Engineer: The target is a periplasmic fimbrial chaperone from Salmonella enterica. Its site is a largely hydrophobic patch of strands, bordered by loops with aromatic and charged residues.

Target sequence: MDKTHPWQTKLTLTYQSDGVIFDNPTPFYLVISNAGSKENETASGFKNLLIAPREKVTSPIKGASLGSSPVVGYVDDYGGHRLLVFTCSGNTCKVNEEKTRDAEKKANK

Starting minibinder: MSEAEELAERMRRIVEEEGKDDPLVRIMLEFVAEAVKRGGPGAEEFVRRKLAAVERWRRRRRRRR

The two are predicted to dock like this:
């Protein structure tokens, strides 16, 4: 169900020495189709992820490749490719809803 | 055949008939197959949602033709 705050916005990222943890705290599967440092960029080594309910998956990409405002693509429940823009504090990143809305406006053109 | 396997097979047929060249539809099919293989909580619902998404995609595509 598409809402103002879809459940995919609960995704968090944690940068570690051996990769980036994608943490899905929801009871739903999540499909990650891209991750990069900006819109339309894919971090070297990124591969699509299926993240089960309440699962953490480590992708072997470097946090430096994602930077301080990573952009993640996911597949929504309507078959669309959607974006999440993150803001990081230290090694932990959370969705920034305002930047996400702005990025989605540009992507939908 | 389980319910999830049945739904996934229905989805696979649609994708093979009309969606071979669509990268998003192919990503969805790939992960439906993986979810069926894993099983467990949420797998059948995931497959149901992605089949519905592909069916909507097919309807939109057919209207444009």
């Amino acid at each position: 169900m598409d809402k103002t705050h879809p459940w995919q916005t609960k995704l968090t990222l944690t940068y570690q020495s051996d990769g980036v943890i994608f943490d899905n705290p929801t009871p739903f599967y999540l499909v990650i189709s891209n991750a990069g440092s900006k819109e339309n960029e894919t971090a070297s080594g990124f591969k699509n992820l299926l993240i089960a309910p309440r699962e953490k998956v480590t992708s072997p990409i470097k946090g430096a490749s994602l930077g301080s405002s990573p952009v993640v693509g996911y597949v929504d429940d309507y078959g669309g490719h959607r974006l999440l823009v993150f803001t990081c504090s230290g090694n932990t990143c959370k969705v920034n809803e305002e930047k996400t809305r702005d990025a989605e406006k540009k992507a939908n053109k | 055949m389980s319910e999830a396997e049945e739904l996934a097979e229905r989805m696979r047929r649609i994708v093979e008939e009309e969606g071979k060249d669509d990268p998003l539809v192919r990503i969805m099919l790939e992960f439906v197959a993986e979810a069926v293989k894993r099983g467990g909580p949420g797998a059948e619902e995931f497959v149901r949602r992605k089949l519905a998404a592909v069916e909507r995609w097919r309807r939109r595509r057919r209207r444009r033709r």

Analyst: All structures and outcomes here are computed, not measured, and real binding may differ. The binder starts with helices 2 and 3 on the site. Its F31 and F46 both cover target V31 and L50, while its R38 pairs with target E55, and its R49 and K50 with target D77.

Engineer: Each trial modifies the best binder so far, the incumbent. Is F31Y+A53N expected to increase affinity?

Analyst: No real change is expected, so the starting design stays. Binder Y31 keeps target V31 and L50 but loses N48 and L49, while binder N53 still meets target Y78. A second kind of aromatic ring seems tolerable at position 31.

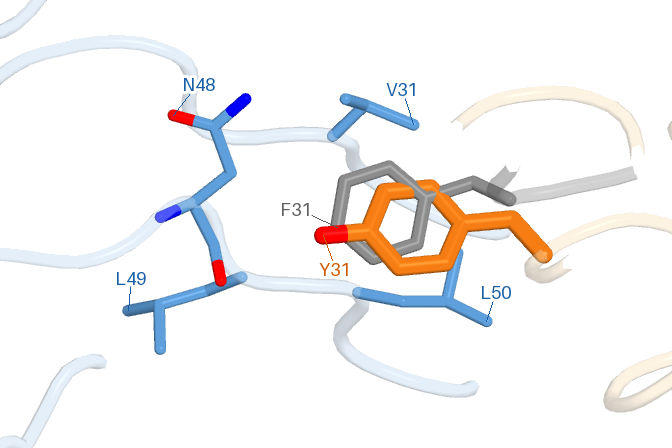
F31Y is shown with the old side chain gray, the new one orange, and target V31, N48, L49 and L50 blue. In every panel, a dashed line is a polar contact in that particular model; the text follows the consensus of the predictions, so the two can differ.

Engineer: Does L7M+K50Q lose or gain affinity?

Analyst: It gains predicted affinity and becomes the incumbent. In helix 3, Q50 gives up lysine's salt bridge to target D77 and hydrogen bond to the D76 backbone, and only grazes V75. Binder I27, M28 and R38 gain contacts with target N48, V31 and A52, respectively. Position 7, in helix 1, stays off the interface. The binder may settle differently, but neither substitution can be credited alone.

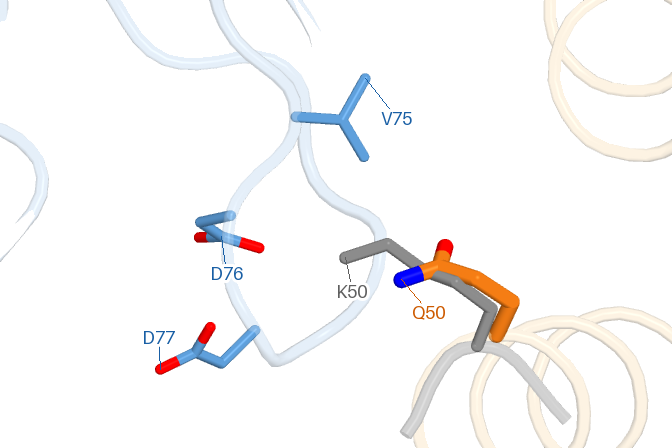
K50Q is shown with target V75, D76 and D77.

Engineer: Would F31L+A53G be a step backward?

Analyst: Yes, predicted binding worsens greatly, and the binder cannot be placed reliably. Leucine lacks the ring that spanned target V31 and N48 through L50, and glycine may loosen helix 3 near target Y78.

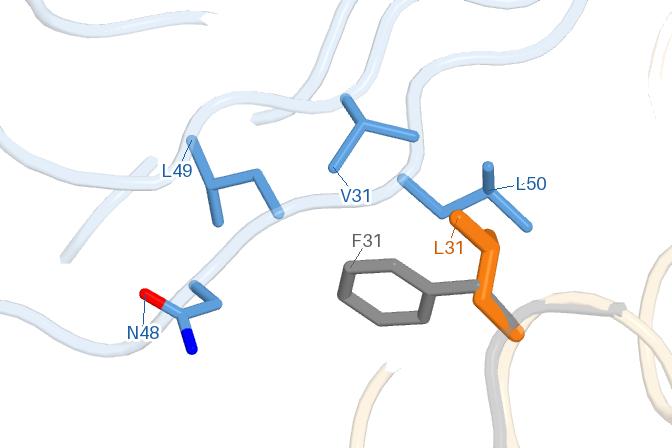
F31L is overlaid on the earlier pose beside target V31, N48, L49 and L50.

Engineer: Does M28Q+E30R make a better or a worse binder?

Analyst: A worse one, by prediction. In helix 2, Q28 meets target V75 instead of V31, and R30 only brushes target N48. Binder R56 also loses its hydrogen bond to the target's Y78 backbone. A polar amide may be a poor partner for those valines.

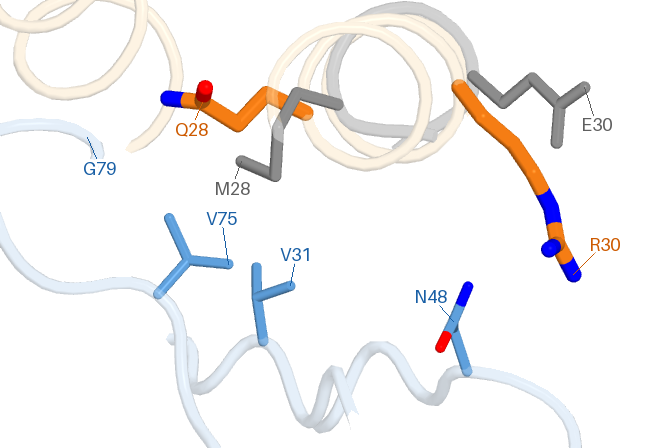
M28Q+E30R is shown with target V31, N48, V75 and G79.

Engineer: Is F31L+F46W expected to increase affinity?

Analyst: No, a large decrease is expected, with no dependable pose. Both phenylalanines shared target V31 and L50. Shrinking one and enlarging the other could spoil their joint fit, though the effects cannot be separated.

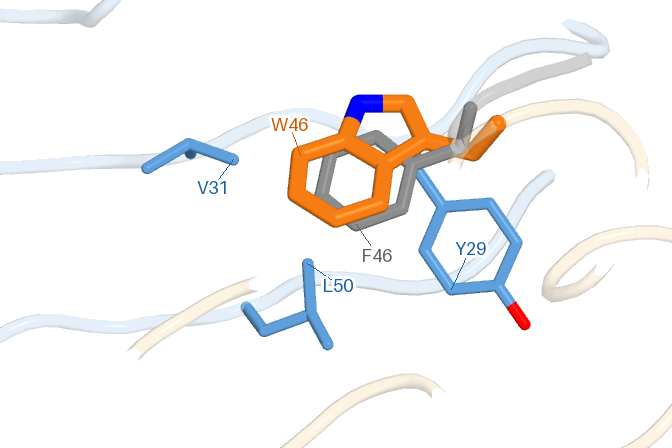
F46W is shown with target Y29, V31 and L50.

Engineer: Does M28L+K37R lose or gain affinity?

Analyst: It gains in the prediction, and both substitutions carry forward. Binder L28 keeps methionine's contact with target V31 and adds V75, while position 37 has no lasting contact before or after. Leucine bridging two valines is a plausible cause, though it is not isolated.

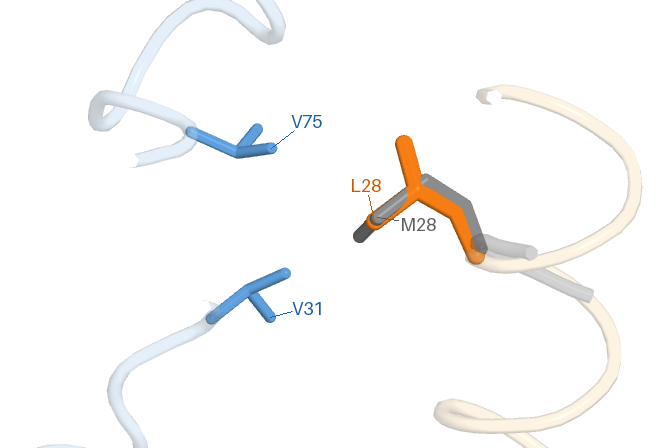
M28L is shown with target V31 and V75.

Engineer: Would L24K+I27L be a step backward?

Analyst: Yes, modelled binding worsens. Early in helix 2, K24 loses leucine's contact with target V75, perhaps because a charge suits that surface poorly. Binder L27 still meets target N48, but binder L28 slips off target V31.

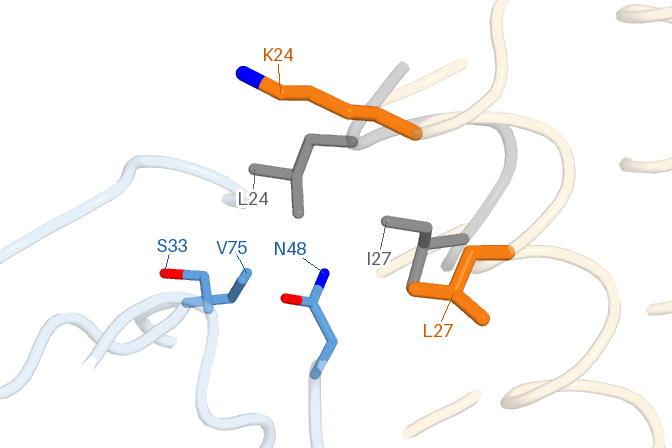
L24K+I27L is shown with target S33, N48 and V75.

Engineer: Does F31L+E34D+A35G make a better or a worse binder?

Analyst: A far worse one is predicted, with no trustworthy placement. All three shrink side chains on helix 2: the central ring, the glutamate against target L50 and the alanine against target Y29. Lost packing and a less stable helix could both contribute.

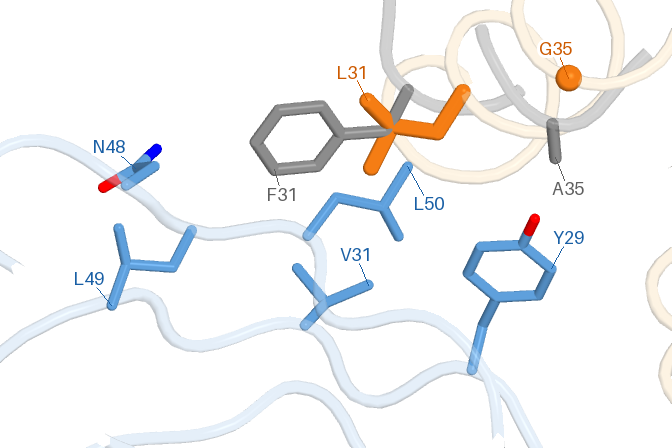
F31L and A35G are shown with target Y29, V31, N48, L49 and L50.

Engineer: Is F31D+A43P expected to increase affinity?

Analyst: No, a large decrease is expected, and the pose is uncertain. Aspartate would put a charge where phenylalanine covered target V31 and L50. Proline, replacing an alanine that skimmed target Y29, may also disturb helix 3.

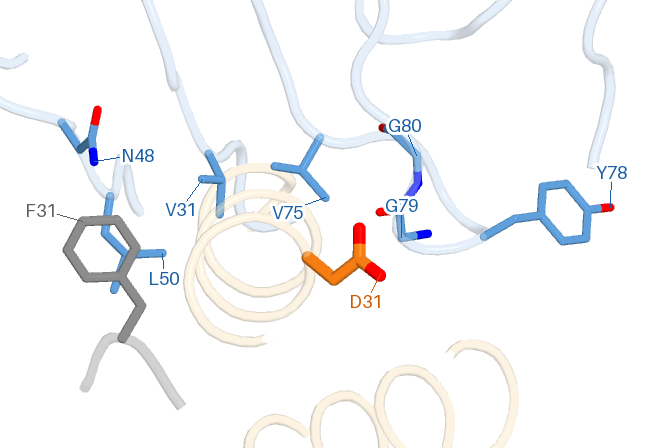
F31D is overlaid on the earlier pose with target V31, N48, L50, V75, Y78, G79 and G80.

Engineer: Does I27L+R58L lose or gain affinity?

Analyst: It loses predicted affinity. Binder position 27 rests against target N48 either way, and position 58, in helix 3, remains off the interface. The contacts do not explain the loss.

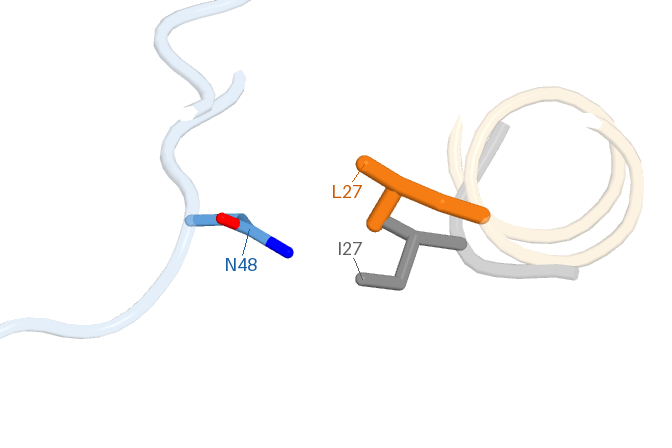
I27L is shown with target N48.

Engineer: Would F31Y+R56P be a step backward?

Analyst: Yes, computed binding worsens. Binder Y31 keeps the ring's contacts and adds hydrogen bonds to the backbone of target N48 and L49. Binder P56 loses arginine's light touch on target D77 and Y78. Since tyrosine was tolerated earlier, proline disrupting helix 3 is the likelier cause.

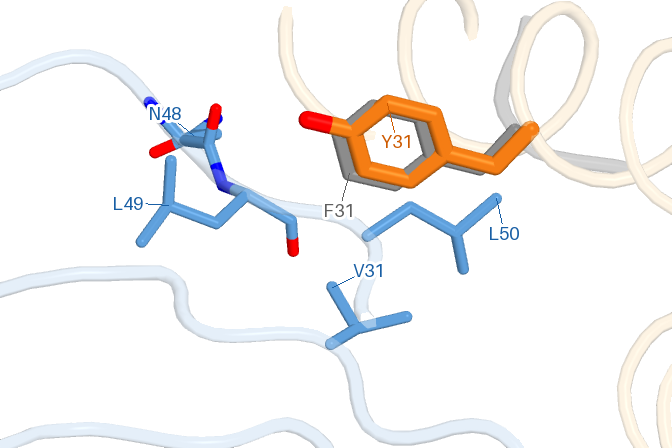
F31Y is shown with target V31, N48, L49 and L50.

Engineer: Does I27Y+A35V+R38G make a better or a worse binder?

Analyst: A much worse one, by prediction. Binder Y27 keeps target N48, and V35 reaches target L50 as well as Y29, but G38 forfeits the salt bridge to target E55. That loss may matter most, although crowding or a floppier helix 2 could contribute.

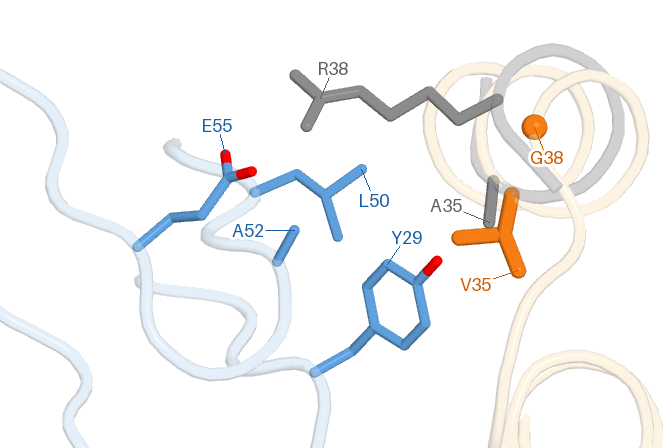
A35V and R38G are shown with target Y29, L50, A52 and E55.

Engineer: Is I27L+F31A expected to increase affinity?

Analyst: No, a large decrease is expected. Of the ring's partners, binder A31 retains only target L50. Binder L27 extends from target N48 to V31 and S33, but apparently cannot replace the missing aromatic surface.

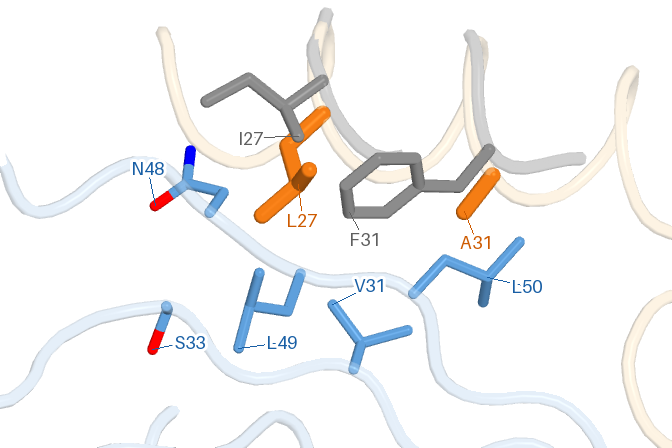
I27L+F31A is shown with target V31, S33, N48, L49 and L50.

Engineer: Does E6R+I27L lose or gain affinity?

Analyst: It is predicted to lose affinity. Binder position 6, in helix 1, makes no lasting contact, and L27 keeps target N48, so the contacts offer no explanation. Every trial containing I27L has fared worse, which hints that isoleucine fits better, but that substitution never appears alone.

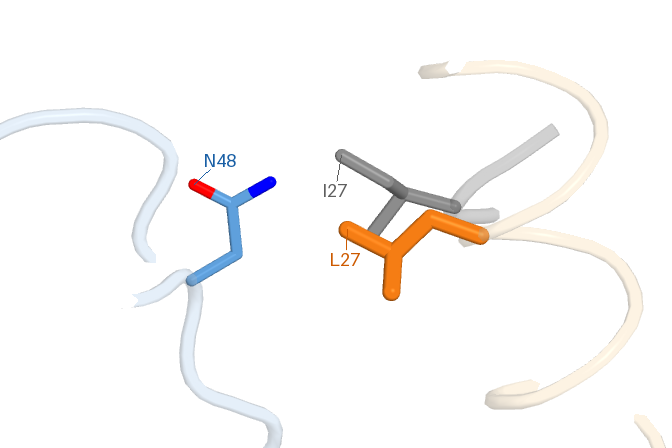
I27L is shown beside target N48.

Engineer: Would F46M+Q50I be a step backward?

Analyst: Yes, predicted binding worsens sharply, leaving no reliable pose. Binder F46 lay against target Y29, V31 and L50, whereas Q50 hardly reached target V75. Trading that ring for flexible methionine is therefore the stronger suspect.

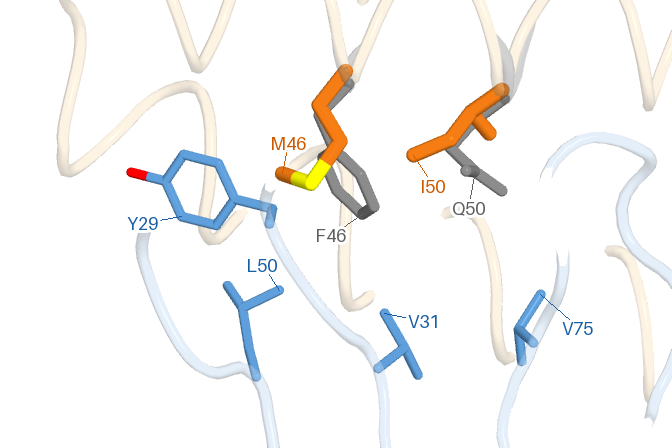
F46M+Q50I is overlaid on the earlier pose with target Y29, V31, L50 and V75.

Engineer: Does V25K+R26L+P41E make a better or a worse binder?

Analyst: A better one in the prediction, and it becomes the incumbent. In the binder's loop, P41 only grazed target Y29 and P53. Its replacement, E41, sits against target P27 and P53 and forms a salt bridge with R54. Binder E45 also gains target F28. Positions 25 and 26 make no lasting contact, so the new charge pair is a likely, though unisolated, cause.

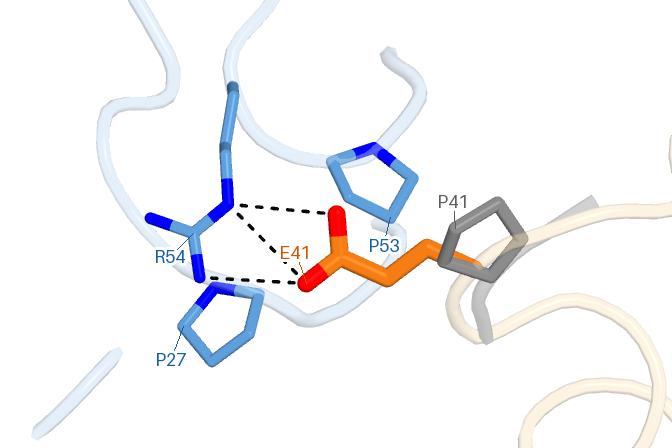
P41E is shown with target P27, P53 and R54.

Engineer: Is F31Y+E41D expected to increase affinity?

Analyst: No, a decrease is expected. Binder Y31 again hydrogen bonds to the backbone of target N48 and L49, but D41 loses the bridge to target R54, and binder E45 leaves target F28. Aspartate keeps the charge yet seems too short to reach.

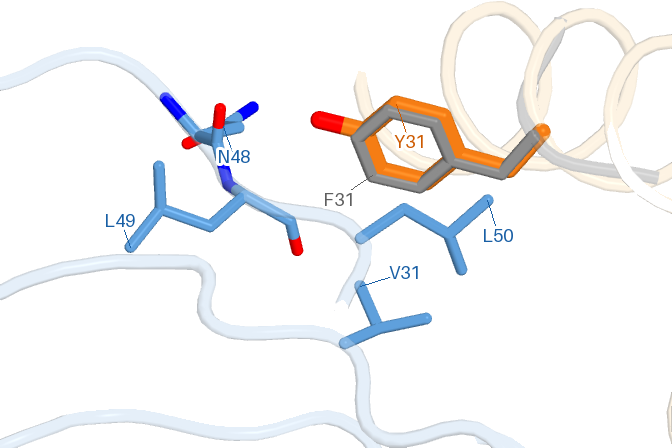
F31Y is shown beside target V31, N48, L49 and L50.

Engineer: Does M1P+K20I+A33E lose or gain affinity?

Analyst: Neither, by prediction, so the incumbent stays. Binder positions 1 and 20 lie in loops and 33 in helix 2. None holds a target contact before or after, which is consistent with little change.

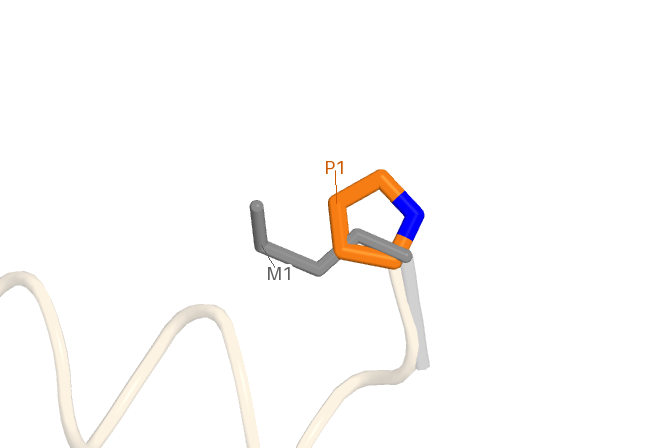
M1P is shown with no target residue near enough to draw.

Engineer: Which design is best overall?

Analyst: The one carrying L7M+K50Q, M28L+K37R and V25K+R26L+P41E. It is predicted to bind far better than the start, with a confidently modelled interface.

Final sequence: MSEAEEMAERMRRIVEEEGKDDPLKLILLEFVAEAVRRGGEGAEEFVRRQLAAVERWRRRRRRRR

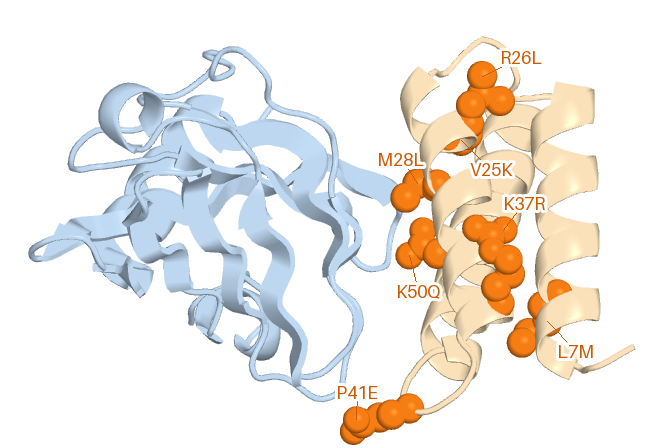
The final complex is shown with the target pale blue, the binder pale orange, and side chains that differ from the start as orange spheres.

Engineer: What does this target want from a binder?

Analyst: The predictions favor binder F31 and F46 as an aromatic core over target V31 and L50. Beside them, they favor aliphatic side chains: L24 on target V75, I27 on target N48 and L28 on target V31. At the rim, long charged side chains reach opposite charges, with binder R38, E41 and R49 pairing with target E55, R54 and D77, respectively. Not every salt bridge is needed, since the design improves in the trial that removes binder K50.

Because substitutions come in groups, the cautions are inferences. The predictions argue against a nonaromatic residue at binder position 31, where even tyrosine shows no clear gain, and against replacing F46. They also disfavor polar residues at 24 or 28, shorter side chains at 38 or 41, and glycine or proline within the contacting helices.